Interviewer: How does an antibody grip a surface where hydrophobic side chains lie among lysines, arginines and glutamates? It has to cover the greasy parts without stranding charges away from water. Our target is a eukaryotic ribosomal protein/NADH dehydrogenase domain-containing protein.

Its sequence is: MAWTGTLSRSVKEIRFLFCQSSPASFAAREFVKKNYAEIKSRNPSVPFLVRECSGVQPQLWARYEMGVERCVNLDGLTEAQIDRKLQELAKIGESAKAK

The starting antibody Fv is: VH: QVQLVQSGAEVKKPGSSVKVSCKASGGNFRNWGIGWVRQAPGQGLEWVGSVLVDFGTANYARKFQGRVTITADKSSNIAYMELTSLRFEDTAVYYCARSWGDDGSSPQSTLSSPMDVWGQGTTVTVSS VL: QSALTQPPSASGSPGQSVTISCTGTYNDDDYEDFVSWYQQHAGKVPKLMIFEVNRRPSGVPDRFSGSKSGNTASLTVSGLQAEDEADYYCSSETDSVGVYVFGGGTKLTVL

The two are predicted to dock like this:
């Protein structure tokens, strides 16, 4: 996935928050399990934080320059849709840079 | 239901400036991009520029660089386009449009930012 | 991407299919160029018909479809109806959110 090489240019930090066992967080858990190593290896300077908390709705957070943050609710999304949401967060960060 | 309502028609002299407003209601304005598109009489659509509201970052078409300023006021939900050094060829209808509207309420994500909600347009006429 | 080229006009009879081309689009490995199509009836504001090359917003009939091959995107209107008579514009969004280029427009006439 060529887009994953752009995270270091676009975001300061990525955070996943999900429940370690609930069905609502299954896609988020599987996405992180399958993709963390590749994304991190392509973007070693970007913190990629995974937080597990019982009963929490699955969430994806991006932090950008000047303290701006975006949150995406992952409930009901597939792994492919989570991938697309991460791409959208990266695209927003690229577009938000001063020209 | 998201709406964009623009300020009224303007008649301007060459060399002057115009500032068009675009007031948003419904949805979460902070998460949006607001784009400005103009249409001269009998002509096609032309992108002028856009602002990412929460970031405050604006981008402009090269043709307008140096003459246009696009801003947004998050507290009032109003975006603005100011065009300076007006010329006869700036006579057009100026539209604002939401260029990014994913506020987390849609079941499907999108990688693009189509202009899905349009204001009614503001006619700017530049004449002597 | 500085310009998108559309034919200035297209026509078809009711019930037929018409395809409108938009040349100048491209693939970017980091972010794909996304093509949207807008319909504008005379005196009306533009309406989004297609986004992301081939996706339809809710409420747009499935007889409107989009495709892309190489640097050319296409809008196909099948089962042509009188109400489809309008101007059609393609647009492209590159790797920046909210940065657009529009085609020159195609006047579609229903014969």
């Amino acid at each position: 996935m060529a887009w994953t090489g752009t995270l270091s240019r676009s975001v300061k930090e990525i955070r996943f928050l999900f429940c370690q066992s609930s069905p609502a967080s299954f896609a988020a858990r599987e996405f992180v399990k399958k993709n963390y190593a590749e994304i991190k290896s392509r973007n070693p300077s970007v913190p990629f934080l995974v937080r597990e908390c019982s009963g929490v709705q699955p969430q994806l957070w991006a932090r950008y320059e000047m303290g701006v943050e975006r949150c995406v609710n992952l409930d009901g999304l597939t792994e492919a849709q989570i991938d697309r949401k991460l791409q959208e967060l990266a695209k927003i960060g690229e577009s938000a840079k001063a020209k | 239901q998201v709406q964009l309502v623009q300020s009224g028609a303007e008649v301007k002299k060459p060399g002057s400036s115009v500032k068009v407003s675009c007031k948003a209601s419904g949805g979460n304005f902070r998460n949006w991009g607001i784009g400005w598109v103009r249409q001269a009489p009998g002509q096609g659509l032309e992108w002028v520029g856009s602002v990412l509201v929460d970031f405050g970052t604006a981008n402009y078409a090269r043709k307008f660089q140096g003459r246009v300023t696009i801003t947004a006021d998050k507290s009032s939900n109003i975006a603005y386009m100011e065009l300076t050094s007006l010329r006869f060829e700036d006579t057009a209808v100026y539209y604002c449009a939401r260029s990014w509207g994913d506020d987390g309420s849609s079941p499907q994500s999108t990688l693009s930012s189509p202009m899905d909600v349009w204001g009614q347009g503001t006619t700017v006429t530049v004449s002597s | 991407q500085s310009a998108l080229t559309q034919p200035p006009s297209a026509s078809g009879s009711p019930g037929q299919s018409v395809t409108i081309s938009c040349t100048g689009t491209y693939n970017d490995d980091d972010y794909e160029d996304f093509v949207s199509w807008y319909q504008q009836h005379a005196g009306k504001v533009p309406k989004l018909m297609i986004f992301e090359v081939n996706r339809r917003p809710s409420g747009v009939p499935d007889r409107f479809s989009g495709s892309k091959s190489g640097n050319t995107a296409s809008l196909t209107v099948s089962g042509l109806q009188a109400e489809d008579e309008a101007d059609y514009y393609c647009s492209s969004e590159t790797d920046s959110v909210g940065v657009y280029v529009f085609g020159g427009g195609t006047k579609l006439t229903v014969l």

Designer: Every structure and change in binding here comes from a computational prediction, not from observation. HC and LC mark the antibody's heavy and light chains, each numbered sequentially rather than by an antibody convention. Each round modifies the best design so far, the incumbent, and is compared with it.

Interviewer: What happens with HC D54Q/F55L?

Designer: The pair ranks lower than the starting design. In CDR-H2, HC D54 rests against target V68, while HC F55 nestles among target Y64, V68, I92 and A96. Leucine may cover that hydrophobic patch less fully, but the variant has no reliable bound structure, and the two effects cannot be separated.

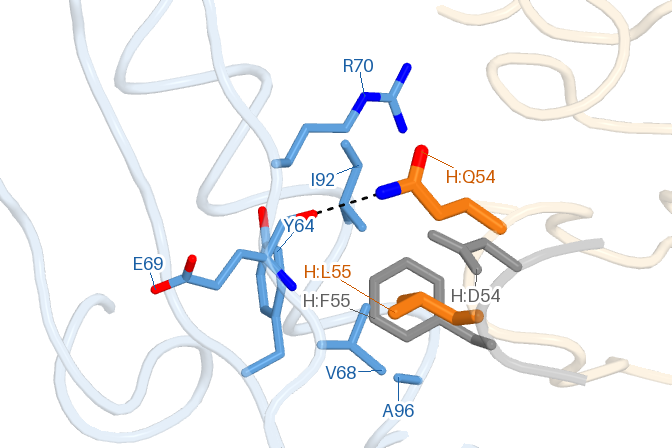
HC D54Q/F55L is shown with old side chains in gray, new ones in orange, and target Y64, V68, E69, R70, I92 and A96 in blue. These views use one predicted model apiece and draw its polar contacts as dashes; a bond that most other predictions lack is treated as absent in the text.

Interviewer: And HC L52N/D54E, in the same loop?

Designer: The calculation disfavors it. HC L52 lies against target S95 and A96, where polar asparagine may be a poor substitute. Glutamate keeps the charge of HC D54 but lengthens the side chain beside target V68. Either could matter, since the new contacts are uncertain.

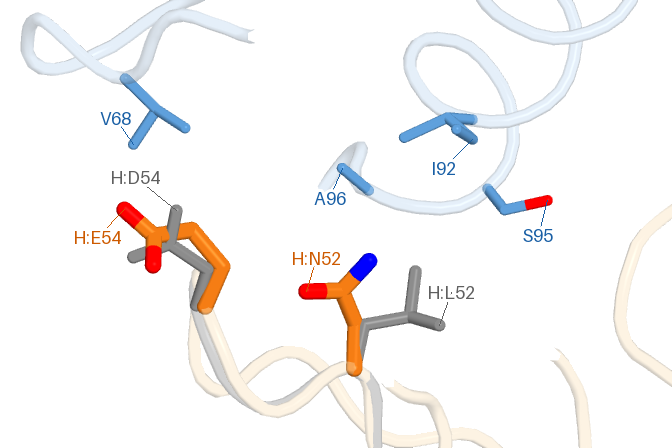
HC L52N/D54E is overlaid on the earlier pose, with target V68, I92, S95 and A96.

Interviewer: How does HC W32E/F55L fare?

Designer: It is expected to be a weaker binder. HC W32, in CDR-H1, has no consistent target contact, though it might support the loops. Losing the HC F55 ring from the hydrophobic patch is again a suspect, but that mutation is not isolated, and the variant cannot be placed reliably.

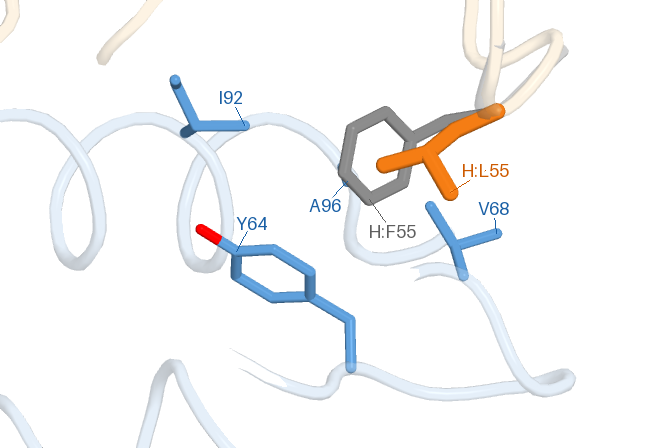
HC F55L is overlaid on the earlier pose, among target Y64, V68, I92 and A96.

Interviewer: What about HC L111I/LC V97H?

Designer: This ranks higher and becomes the incumbent. In CDR-H3, isoleucine keeps leucine's contacts with target R84, Q87 and E88 but loses a backbone hydrogen bond to K91. In CDR-L3, histidine still touches target K91 but gives up I92 and S95. Elsewhere, LC E52 gains a salt bridge to target R84, which may outweigh those losses. Neither mutation can be credited alone.

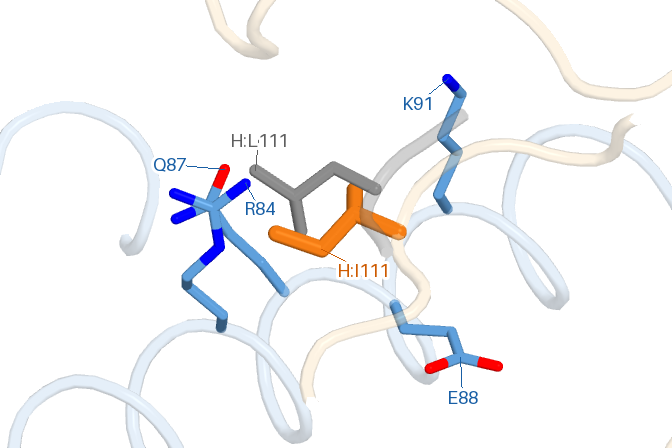
HC L111I appears with target R84, Q87, E88 and K91.

Interviewer: What does HC D54Y do by itself?

Designer: It ranks far lower. In the new incumbent, HC D54 touches target V68 and also forms a salt bridge with R70. Tyrosine removes the charge and adds bulk, both plausible costs, although its own placement is unresolved.

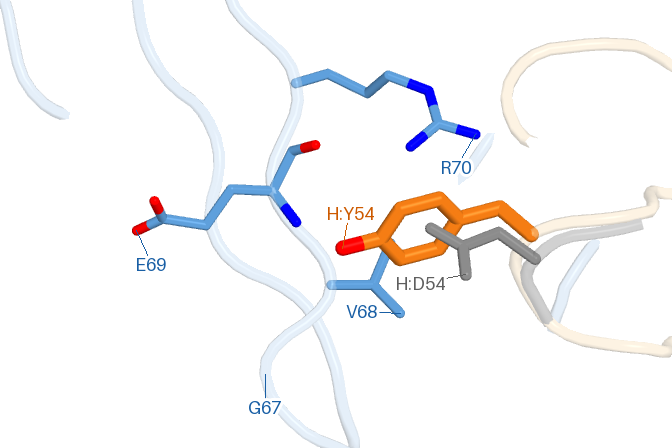
HC D54Y is overlaid on the earlier pose, beside target G67, V68, E69 and R70.

Interviewer: And HC D54M/T57L?

Designer: That is strongly disfavored. Methionine cannot keep the salt bridge to target R70. HC T57 touches target A96 and K97 and hydrogen-bonds to the A96 backbone, and leucine lacks the hydroxyl for that bond. With no trustworthy structure for the variant, I can only infer that these polar interactions are missed.

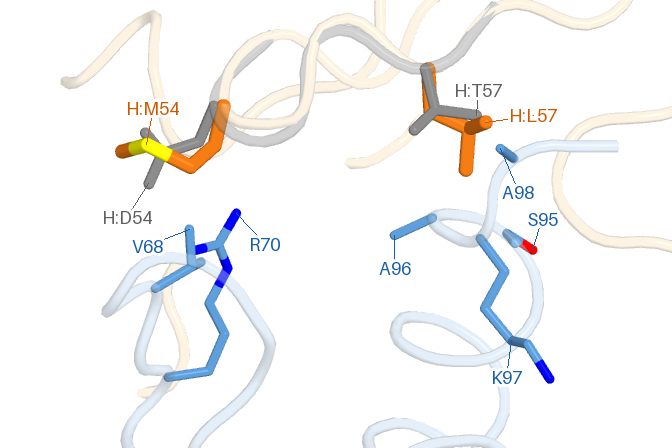
HC D54M/T57L is overlaid on the earlier pose, near target V68, R70, A96 and K97.

Interviewer: Where does HC F55V land?

Designer: Far below the incumbent. This single mutation isolates the phenylalanine that spans target Y64, V68, I92 and A96. The new arrangement is uncertain, but valine is probably too short to cover that patch, however hydrophobic it is.

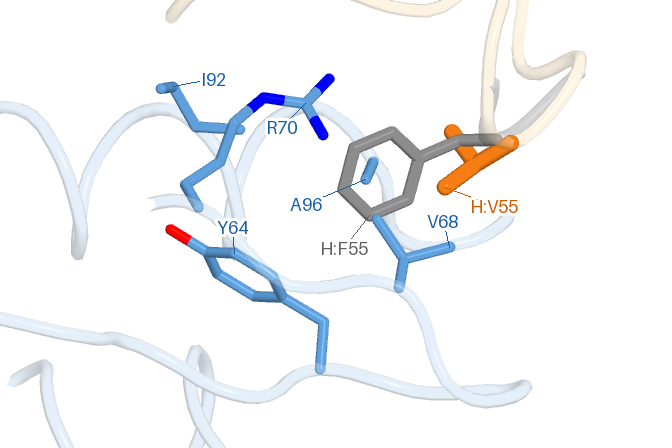
HC F55V is overlaid on the earlier pose, with target Y64, V68, R70, I92 and A96.

Interviewer: What comes of HC R30K/LC Y31N?

Designer: The ranking is essentially unchanged, so the incumbent stays. In CDR-H1, HC R30 only grazes target R70, whereas lysine makes a backbone hydrogen bond to it but brings like charges close. HC N31 gains a hydrogen bond there too. In CDR-L1, asparagine loses tyrosine's hydrogen bond to target T6 and contact with K91, and LC D30 also leaves T6. Gains and losses may cancel.

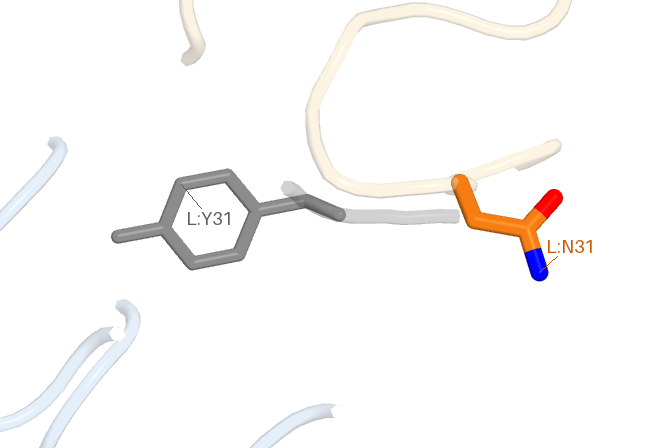
LC Y31N is shown with the old binder overlaid on the new pose and no target residue near enough to draw.

Interviewer: What about the charge reversal LC E93K?

Designer: A much weaker binder is expected. LC E93, in CDR-L3, forms a salt bridge with target K91. Lysine would presumably turn that attraction into repulsion, though no dependable pose confirms it.

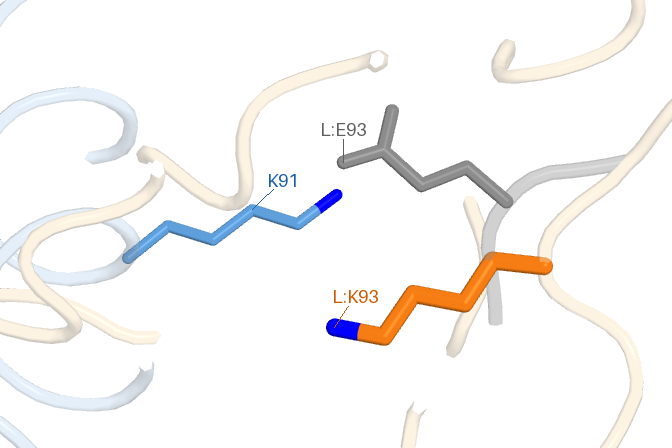
LC E93K is overlaid on the earlier pose, beside target K91.

Interviewer: How is HC L52I judged?

Designer: It ranks lower. Isoleucine has the same size as the leucine lying against target S95 and A96, but branches closer to the backbone. That suggests shape matters here, although the new contacts remain unclear.

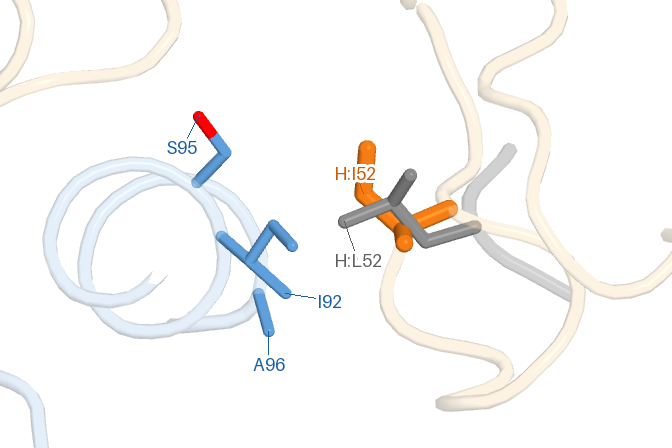
HC L52I appears with target I92, S95 and A96.

Interviewer: And LC S96D?

Designer: The calculation strongly favors it, making it the incumbent. This CDR-L3 serine scarcely reaches target K99, while aspartate lies against it and forms a salt bridge. The pose also shifts: LC D30 gains a hydrogen bond between its backbone and that of target W3, and LC Y31 touches target A90 and hydrogen-bonds to E94. HC I111 loses target Q87. The charge pair and the rearrangement may both contribute.

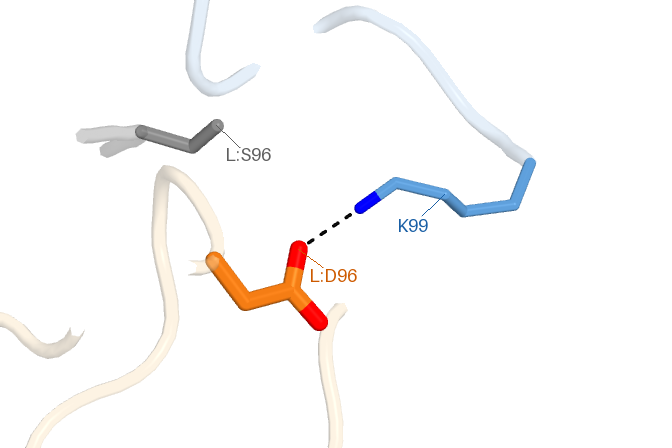
LC S96D appears beside target K99, with the old binder overlaid on the new pose.

Interviewer: What does HC S113D bring?

Designer: It ranks about level and is not kept. Neither residue at this CDR-H3 position contacts the target consistently. Nearby HC T110 gains a hydrogen bond to target E88, without evident benefit.

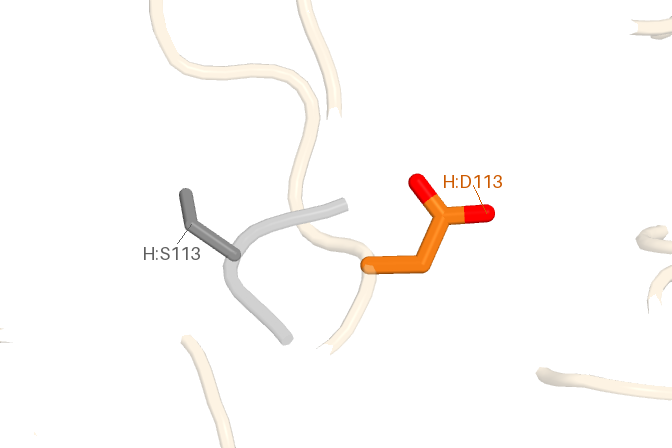
HC S113D is shown with the old binder overlaid on the new pose and no target residue within drawing range.

Interviewer: How about LC E52M?

Designer: It is heavily disfavored. The CDR-L2 glutamate lies against target R84 and forms a salt bridge with it, though it also sits near the negative E88. Methionine removes both attraction and repulsion. Its placement is uncertain, but the result suggests the attraction matters more.

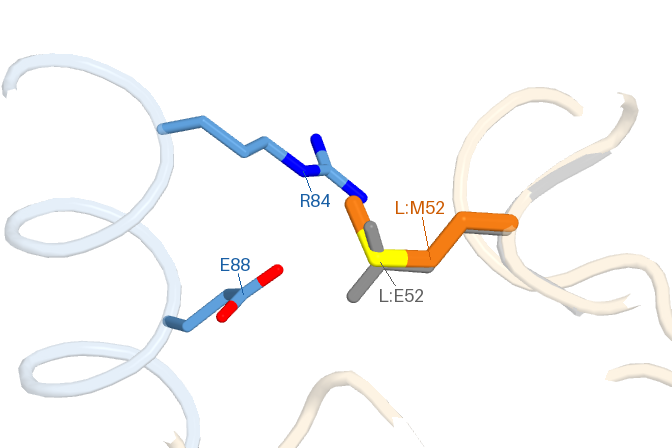
LC E52M is overlaid on the earlier pose, with target R84 and E88.

Interviewer: What follows from HC T110D?

Designer: It is expected to be a stronger binder and takes over as incumbent. Threonine only brushes target K85, whereas the aspartate's backbone hydrogen-bonds to the backbone of target C71, in a strand. LC E32 gains a backbone hydrogen bond to target K91, and LC F34 meets target R84 and Q87, while LC E52 loses its bridge to R84. Since the C71 bond needs no particular side chain, the benefit may come from repositioning the loop.

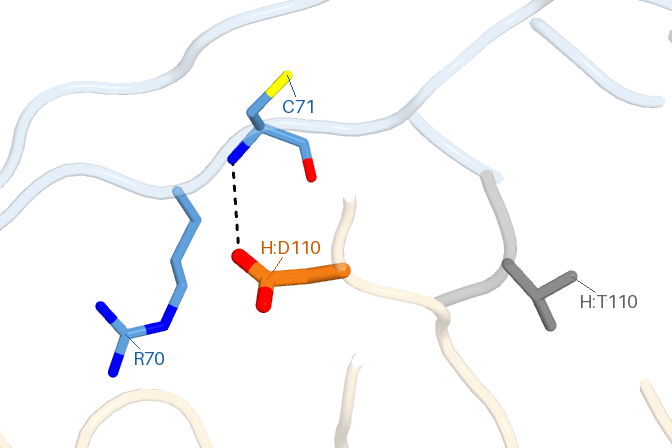
HC T110D appears with target R70 and C71, with the old binder overlaid on the new pose.

Interviewer: And HC S113D/P114A?

Designer: The pair ranks higher, and both are carried forward. HC D113 now makes a backbone hydrogen bond to target E88, despite their like charges, while LC G98 loses one to target S95. HC position 114 has no stable target contact before or after. Removing proline may let the loop settle differently, but alanine is never tested alone, and the earlier neutral result for HC S113D comes from a different incumbent.

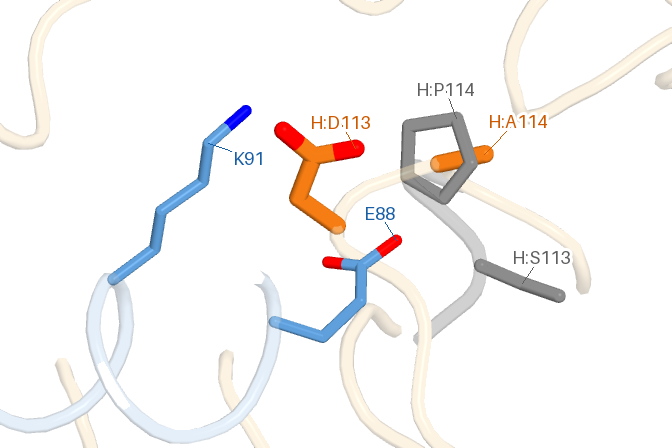
HC S113D/P114A appears with target E88 and K91, with the old binder overlaid on the new pose.

Interviewer: What is the verdict on LC V99Q?

Designer: It ranks much lower. The CDR-L3 valine makes only glancing contact with target K99, and glutamine makes no lasting target contact. However, LC D96 loses its salt bridge to target K99, so the valine may help position that pair.

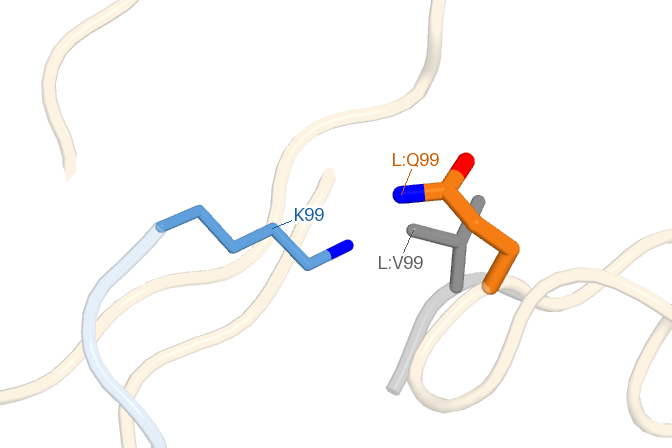
LC V99Q appears with target K99.

Interviewer: How does HC I111P/LC H97V compare?

Designer: It is strongly disfavored. By now HC I111 lies against target R70 and V72, with a backbone hydrogen bond to K85; proline keeps all but R70. LC H97 touches target E94 and makes a backbone hydrogen bond to K99; valine touches K91, E94 and S95 but loses that bond. HC S112 and D113 also lose their hydrogen bonds to target E88, and LC Y31 leaves target W3. Proline may distort the loop, but either mutation could be responsible.

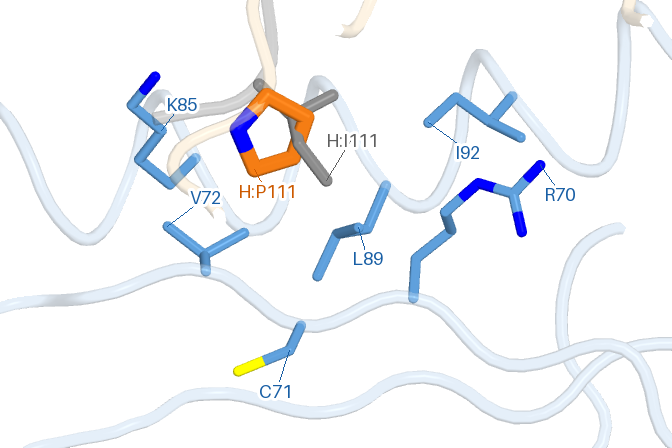
HC I111P appears with target R70, C71, V72, K85, L89 and I92.

Interviewer: Which design is best overall?

Designer: The one carrying HC T110D/L111I/S113D/P114A and LC S96D/V97H. It ranks far above the start, and its interface is predicted with confidence.

Its sequence is: VH: QVQLVQSGAEVKKPGSSVKVSCKASGGNFRNWGIGWVRQAPGQGLEWVGSVLVDFGTANYARKFQGRVTITADKSSNIAYMELTSLRFEDTAVYYCARSWGDDGSSPQSDISDAMDVWGQGTTVTVSS VL: QSALTQPPSASGSPGQSVTISCTGTYNDDDYEDFVSWYQQHAGKVPKLMIFEVNRRPSGVPDRFSGSKSGNTASLTVSGLQAEDEADYYCSSETDDHGVYVFGGGTKLTVL

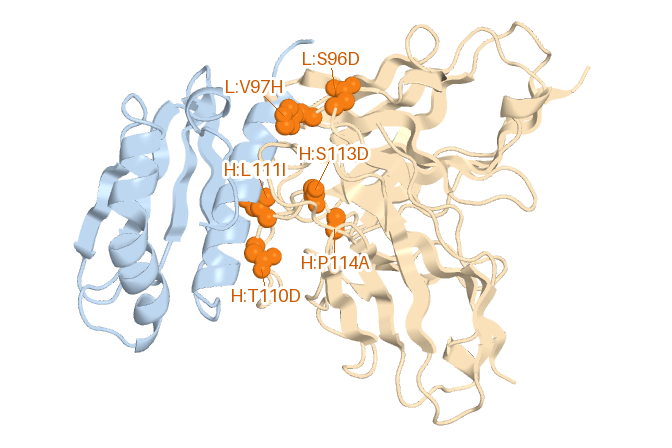
The whole final complex shows the target in pale blue and the binder in pale orange, with side chains that differ from the start as orange spheres.

Interviewer: So what does this target want from a binder?

Designer: The predictions favor a closely fitted hydrophobic patch. That means an aromatic ring at HC F55 against target Y64, V68, I92 and A96, leucine's shape at HC L52, and probably a hydroxyl at HC T57 for the target backbone. HC W100, LC Y31 and LC F34 add aromatic contacts along the target helix bearing K91, though none is tested alone.

They also favor acids near the target's basic residues. In the final model, LC D96 pairs with target K99, HC D110 and LC E52 with target K85, LC E32 with target R84, and LC D30 with target R9. HC D54 and LC E93 are worth keeping too, although their salt bridges appear only in earlier poses. HC I111, HC D113 and LC H97 supply backbone hydrogen bonds that probably depend on loop shape.

The calculation argues against shrinking HC F55, removing or reversing the acids at HC D54, LC E52 and LC E93, and assuming that a residue with little direct contact, such as LC V99, is free to change.